Client: A tryptophan sits in a helix of my target, a DUF59 domain-containing protein from Oceanispirochaeta. I have a 73-residue minibinder against that site.

Target: MEDSLKDKKEIENSFFEQLGEIYDPEIMAPITDLGLIYRIELKEDKSVEVDFTLTYPGCPWGPVLEKSIRKTLKRKNEWLDDVKTSMVFDPPWQVQFAKEELRIAMGYPI

Starting binder: SEEYRAALATFFSLIERAADFLVANGLYTREEFFYVLADNFDDLLDEFLESVRNGGSDEDFFRYLLDFFIRNR

Predicted complex (target, then binder):
């Protein structure tokens, strides 16, 4: 059981790392570094659920980012049966969700 | 890499120019544009990166983008 849970977490961590190639077009930083990925959960039916957000709700790139998430995970994990994405705004994204080095680079206080 | 990041930034800029042009000319709504883009993003990015490798200009790719979206309306 513990090894099964460790394997699940290692797989979910690999999904997170794979999403690091997807950039937010307005900030020009990986969506993973920005803290835009709220949840990744591998399910027993070989689907993965991904909750993600945008830096603001009206961002026109939302459909592009959602499609990019689904395509990236499916392409890199052909064994997955489905990638289910949800665009969520609760909690609203805040700059403190971004990695510290990215906040410093953008000039925000720590 | 920094080279990839710079190419990506240029690509996003050309995409926004195409959106502005097509919306201003009544050929797309902004919502329609970004939905078509979402279905084609990876293919268009691959085409841009190939164009850069072959010495293509940004303006040539901008015209390619316009032609693409007009044909896919």
């Amino acid at each position: 059981m513990e090894d099964s849970l460790k394997d699940k977490k290692e797989i979910e961590n690999s999904f997170f790392e794979q999403l690091g190639e997807i950039y937010d077009p307005e900030i020009m930083a990986p969506i993973t570094d920005l803290g835009l990925i709220y949840r990744i959960e591998l399910k027993e039916d070989k689907s993965v659920e991904v909750d993600f957000t945008l830096t603001y709700p009206g961002c026109p790139w939302g459909p592009v980012l959602e499609k990019s998430i689904r395509k990236t995970l499916k392409r890199k994990n052909e064994w997955l049966d489905d990638v289910k994405t949800s665009m969520v705004f609760d909690p609203p994204w805040q700059v403190q969700f971004a990695k510290e080095e990215l906040r410093i680079a953008m000039g925000y206080p720590i | 890499s920094e080279e990839y990041r710079a190419a990506l930034a240029t690509f996003f800029s050309l995409i926004e120019r195409a959106a502005d042009f097509l919306v201003a000319n009544g050929l797309y709504t902004r919502e329609e544009f970004f939905y078509v883009l979402a279905d084609n993003f990876d293919d268009l990015l691959d085409e841009f990166l190939e164009s850069v490798r072959n010495g293509g200009s940004d303006e040539d790719f901008f015209r390619y983008l316009l032609d693409f979206f007009i044909r896919n309306r």

Consultant: That is the target's W61, flanked by P60, P63 and V64, with Y23 and M28 in a nearby loop. All structures and outcomes here are computed, not measured. Each mutant is made from the incumbent, the best design so far, and compared with it.

Client: How does F41→R compare in affinity? The binder's F41, in helix 2, rests on the target's V64.

Consultant: It is predicted to fall far short, with no reliable binding pose. A charged group probably makes a poor cover for nonpolar valine.

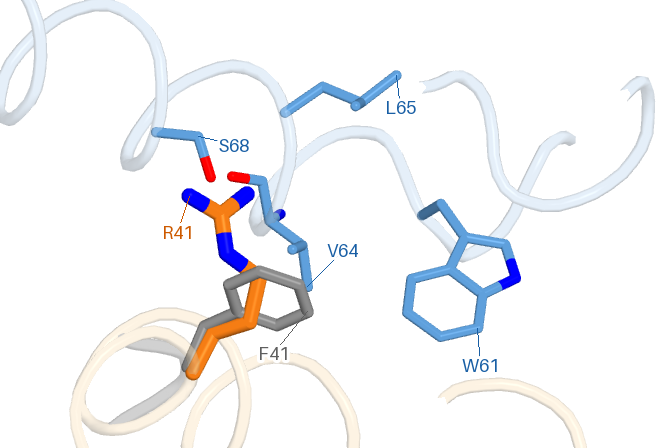
F41→R overlaid on the earlier pose near target W61, V64, L65 and S68, with the old side chain gray, the new orange and the target blue. Here and below, any dashes link polar atoms that lie close in one sampled model; some don't hold up in repeat predictions, and the text doesn't count them.

Client: How would R5→E fare? In helix 1, R5 touches the target's Y23 and M28 and hydrogen-bonds to the M28 backbone.

Consultant: Likely better, so it becomes the incumbent. E5 gives up M28 but touches and hydrogen-bonds to Y23. It may simply fit beside that ring better than bulky arginine.

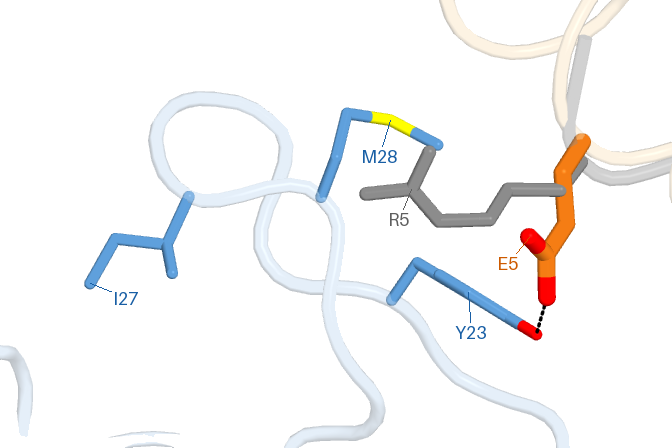
R5→E with target Y23, I27 and M28.

Client: What does E16→R do? This helix 1 glutamate touches and hydrogen-bonds to the target's W61, close to the like charge of its E26.

Consultant: It lowers predicted affinity sharply, leaving no dependable pose. Charge alone would suggest a gain, so perhaps arginine's large head cannot settle beside W61.

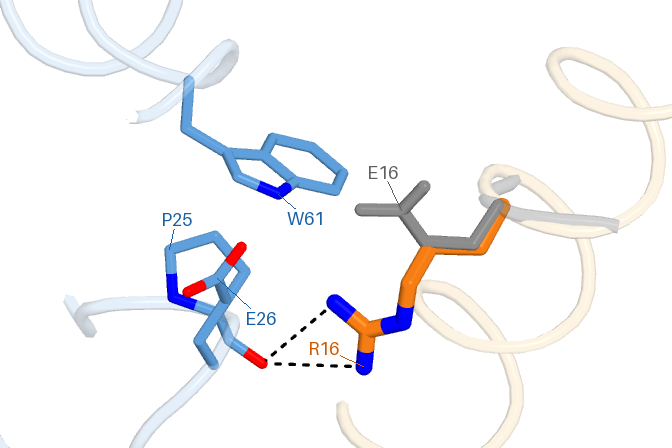
E16→R with target P25, E26 and W61.

Client: Do R30→E and F41→Y together improve affinity? In helix 2, R30 only grazes the target's P60, while F41 covers V64.

Consultant: Yes, predicted affinity improves, and both are carried forward. E30 now lies against P60, and Y41 keeps an aromatic ring on V64. The fuller proline contact may help, but this mutant cannot separate the two mutations.

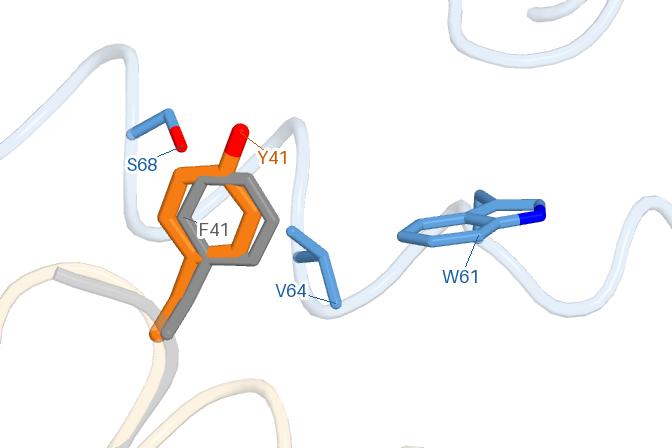
F41→Y with target W61, V64 and S68.

Client: Does binding go down after L66→I? That helix 3 leucine makes no lasting target contact.

Consultant: No, it stays level in the prediction, and L66 remains. Isoleucine makes none either, as expected for a conservative swap away from the interface.

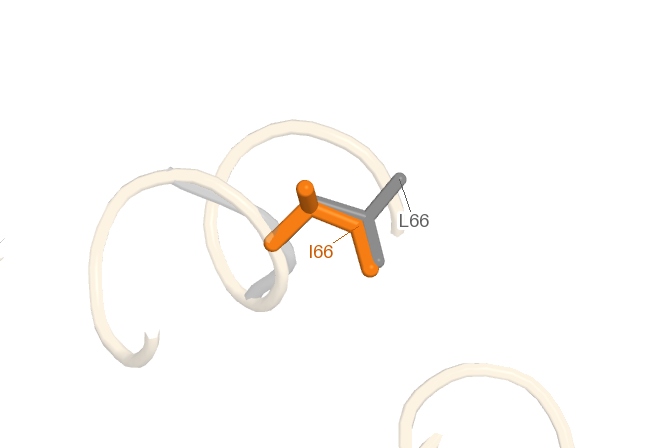
L66→I, with no target residue close enough to draw.

Client: Explain what Y41→E does, replacing the ring on the target's V64.

Consultant: It severely impairs modelled binding, and no convincing pose emerges. Like arginine, glutamate presumably puts charge where valine needs a nonpolar face.

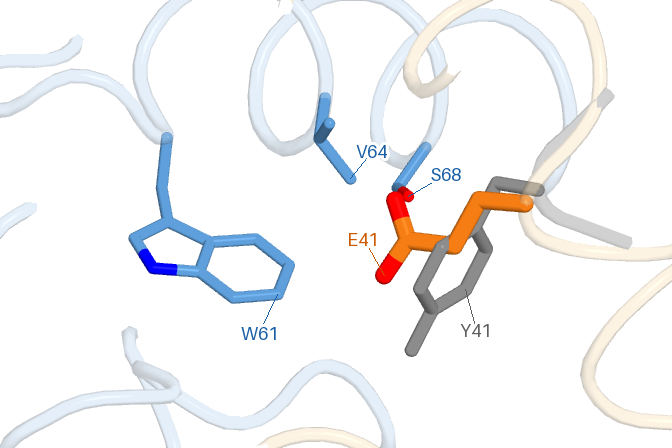
Y41→E overlaid on the earlier pose near target W61, V64 and S68.

Client: How does N25→E compare? The binder's N25, in helix 1, has no persistent target contact.

Consultant: It is predicted to outperform the incumbent, and replaces it. E25 has no such contact either, so the contacts don't explain the gain. Helix stability or overall charge might contribute.

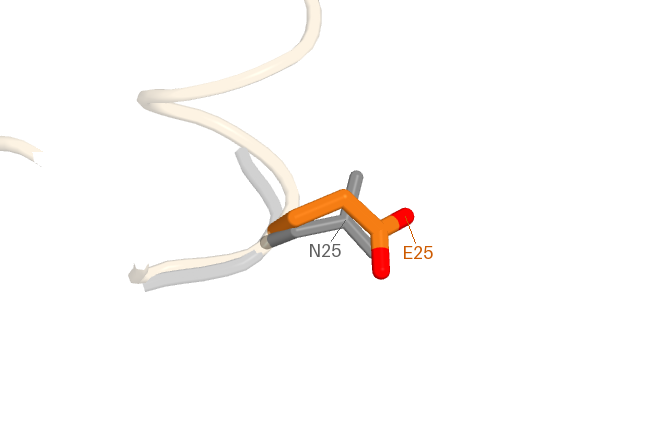
N25→E, with no target residue near enough to show.

Client: Were the binder to carry Y41→H, another ring for the target's V64, how would it fare?

Consultant: Likely worse. H41 still reaches V64, but its smaller, more polar ring probably shields it less well.

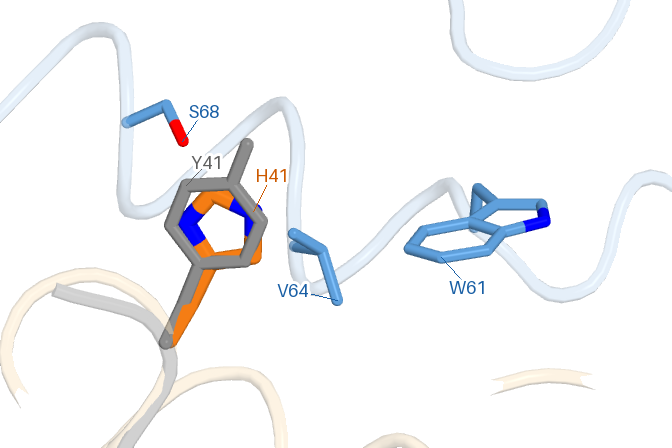
Y41→H with target W61, V64 and S68.

Client: What does L37→P do? This helix 2 leucine lies against the target's W61 and V64.

Consultant: Predicted affinity plunges, and the pose becomes uncertain. Proline lacks leucine's reach and a backbone NH, so it probably both empties that space and distorts the helix.

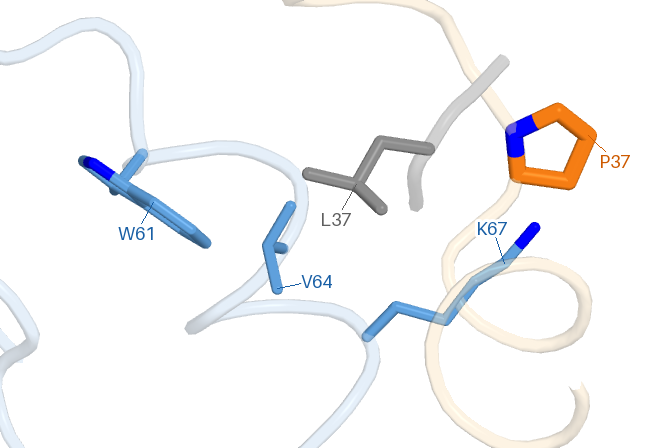
L37→P overlaid on the earlier pose near target W61, V64 and K67.

Client: Does E16→M improve affinity? It replaces the glutamate bonded to the target's W61 and close to E26.

Consultant: No, predicted affinity is steady, so E16 stays. M16 still touches W61, without the hydrogen bond or the like-charge pairing. Those losses may cancel, or neither may matter much.

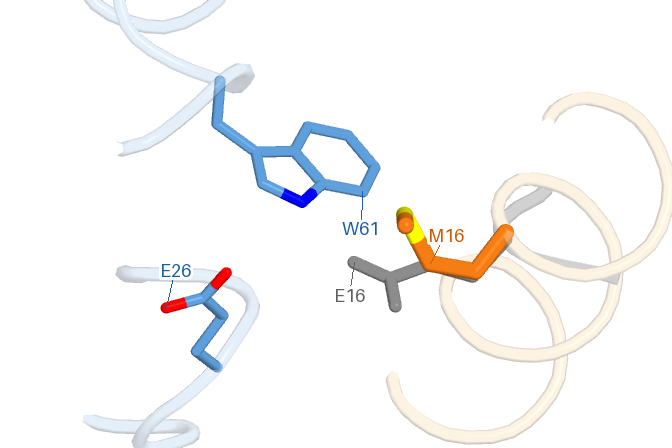
E16→M with target E26 and W61.

Client: Is binding lower after Y35→V plus A38→L? In helix 2, Y35 touches the target's P63, and A38 touches P63 and V64.

Consultant: Yes, far lower by prediction, with no trustworthy pose. Leucine may crowd a tight spot, or valine may uncover P63 and weaken the helix. Neither can be singled out.

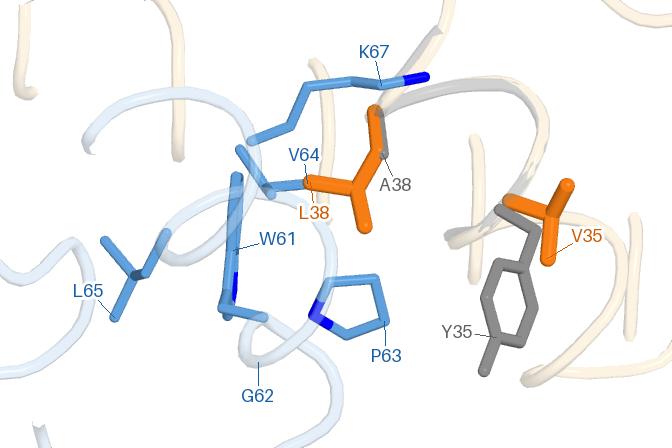
Y35→V and A38→L overlaid on the earlier pose near target W61, G62, P63, V64, L65 and K67.

Client: Explain the effect of E30→M with F34→M. E30 meets the target's P60, and F34, one turn along, meets P60 and W61.

Consultant: The pair impairs predicted binding. M30 only brushes P60, while M34 keeps both partners. The thinner contact or the missing aromatic face could be responsible.

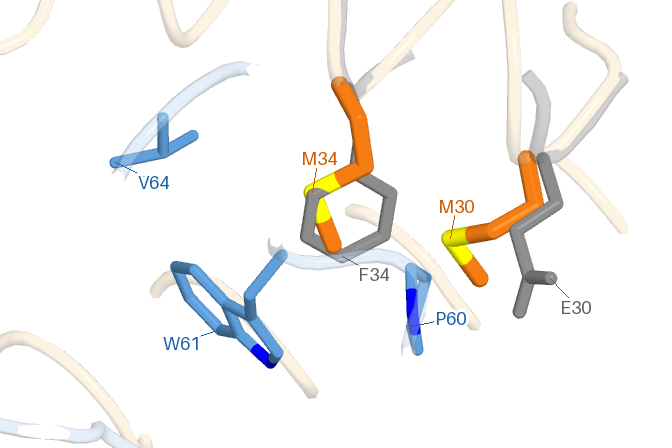
E30→M and F34→M with target P60, W61 and V64.

Client: How does L37→F compare, at the leucine touching the target's W61 and V64?

Consultant: It falls short in the prediction. F37 keeps both contacts, and the binder's A38 gains one with the target's K67. The larger ring may shift the helix into a poorer fit.

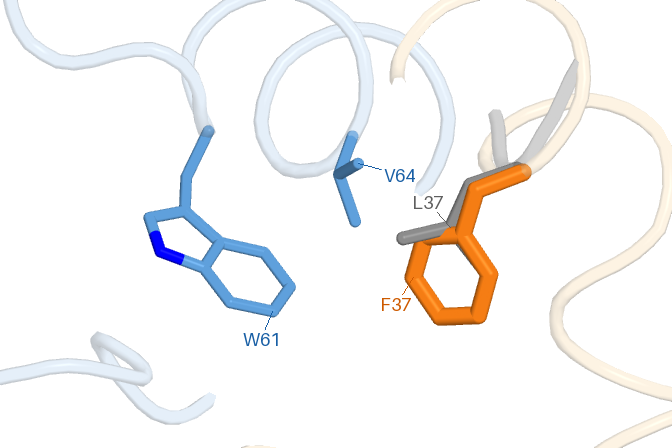
L37→F with target W61 and V64.

Client: How would Y41→F fare, restoring the original ring over the target's V64?

Consultant: Likely on par, so Y41 stays. F41 covers V64 too, and the hydroxyl seems dispensable. That suggests R30→E supplied most of the earlier joint gain.

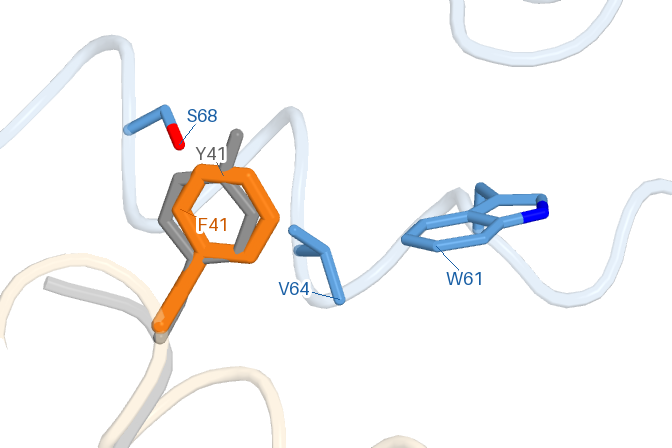
Y41→F with target W61, V64 and S68.

Client: What does L8→V do? In the incumbent's helix 1, L8 contacts the target's Y23 and M28.

Consultant: It lowers predicted affinity greatly. V8 keeps M28 but loses Y23, apparently too short to span both.

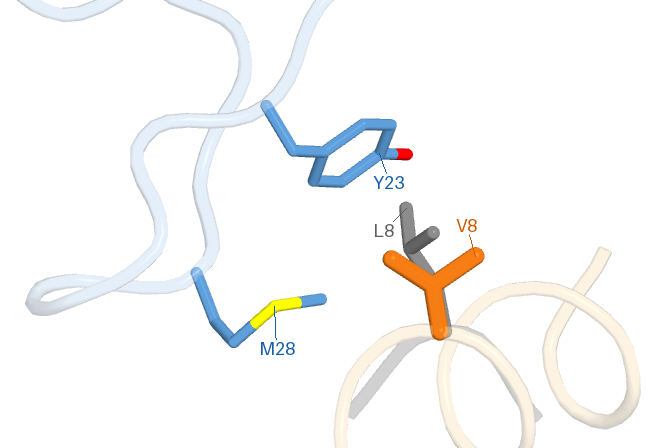
L8→V with target Y23 and M28.

Client: Does F34→L alone improve affinity, given that F34 rests on the target's P60 and W61?

Consultant: No, predicted affinity drops steeply. L34 keeps only P60, and the binder's F12 and I15 also lose W61, while its E16 moves away from E26. Its Y4 gains contact with Y23 and a hydrogen bond to the E21 backbone, and its D39 backbone bonds to K71. The binder seems to shift, and these additions don't repay the lost packing around W61.

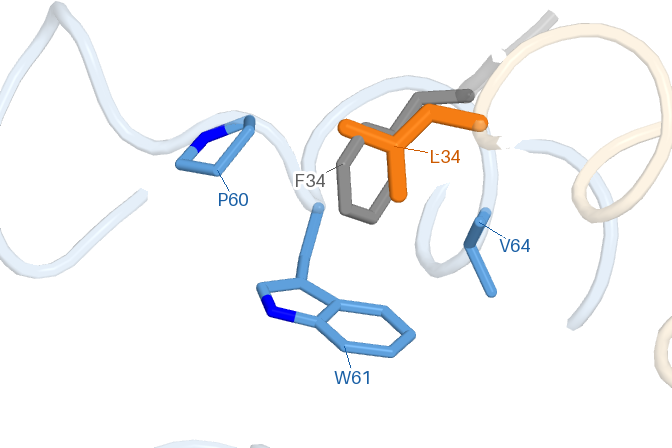
F34→L with target P60, W61 and V64.

Client: Does binding go down after E5→K? E5 touches and hydrogen-bonds to the target's Y23.

Consultant: No, modelled binding stays level, and E5 is kept. K5 touches Y23 without the hydrogen bond, so neither that bond nor negative charge looks essential. Both may just fit better than arginine.

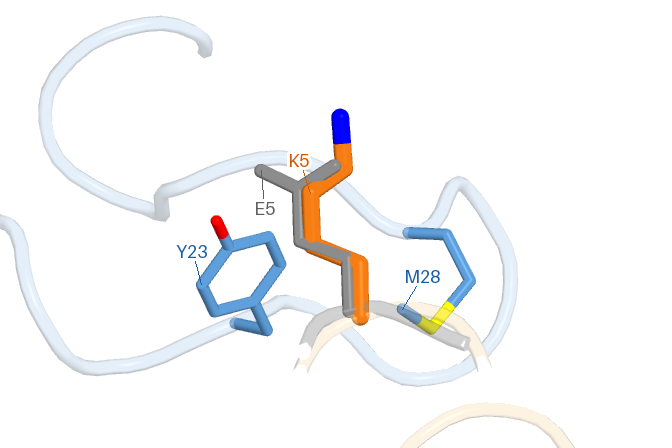
E5→K with target Y23 and M28.

Client: Which design is best overall?

Consultant: The one carrying R5→E, N25→E, R30→E and F41→Y. It is predicted to bind far better than the start, with a confidently modelled interface.

Final binder: SEEYEAALATFFSLIERAADFLVAEGLYTEEEFFYVLADNYDDLLDEFLESVRNGGSDEDFFRYLLDFFIRNR

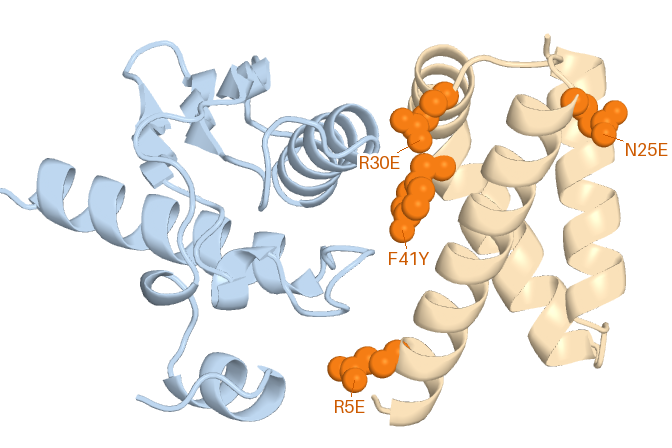
The final complex, target pale blue and binder pale orange, with side chains that differ from the start as orange spheres.

Client: So what does this target want from a binder?

Consultant: The predictions favor close nonpolar packing around its W61, supplied by the binder's F12, I15, F34 and L37. They prefer phenylalanine at 34, leucine at 37, and phenylalanine or tyrosine at 41 over the target's V64. Leucine at 8 spans the target's Y23 and M28.

Glutamate or lysine suits binder position 5, and glutamate or methionine suits 16. Glutamate is favored at 25, for unclear reasons, and probably at 30. The binder's Y35 and small A38 cover the target's P63, though they are only tested together, and the salt bridge from its D39 to the target's K67 is untested.

The predictions argue against charge or histidine at 41, arginine at 5 or 16, proline or a bulky ring at 37, and shorter side chains at 8 or 34.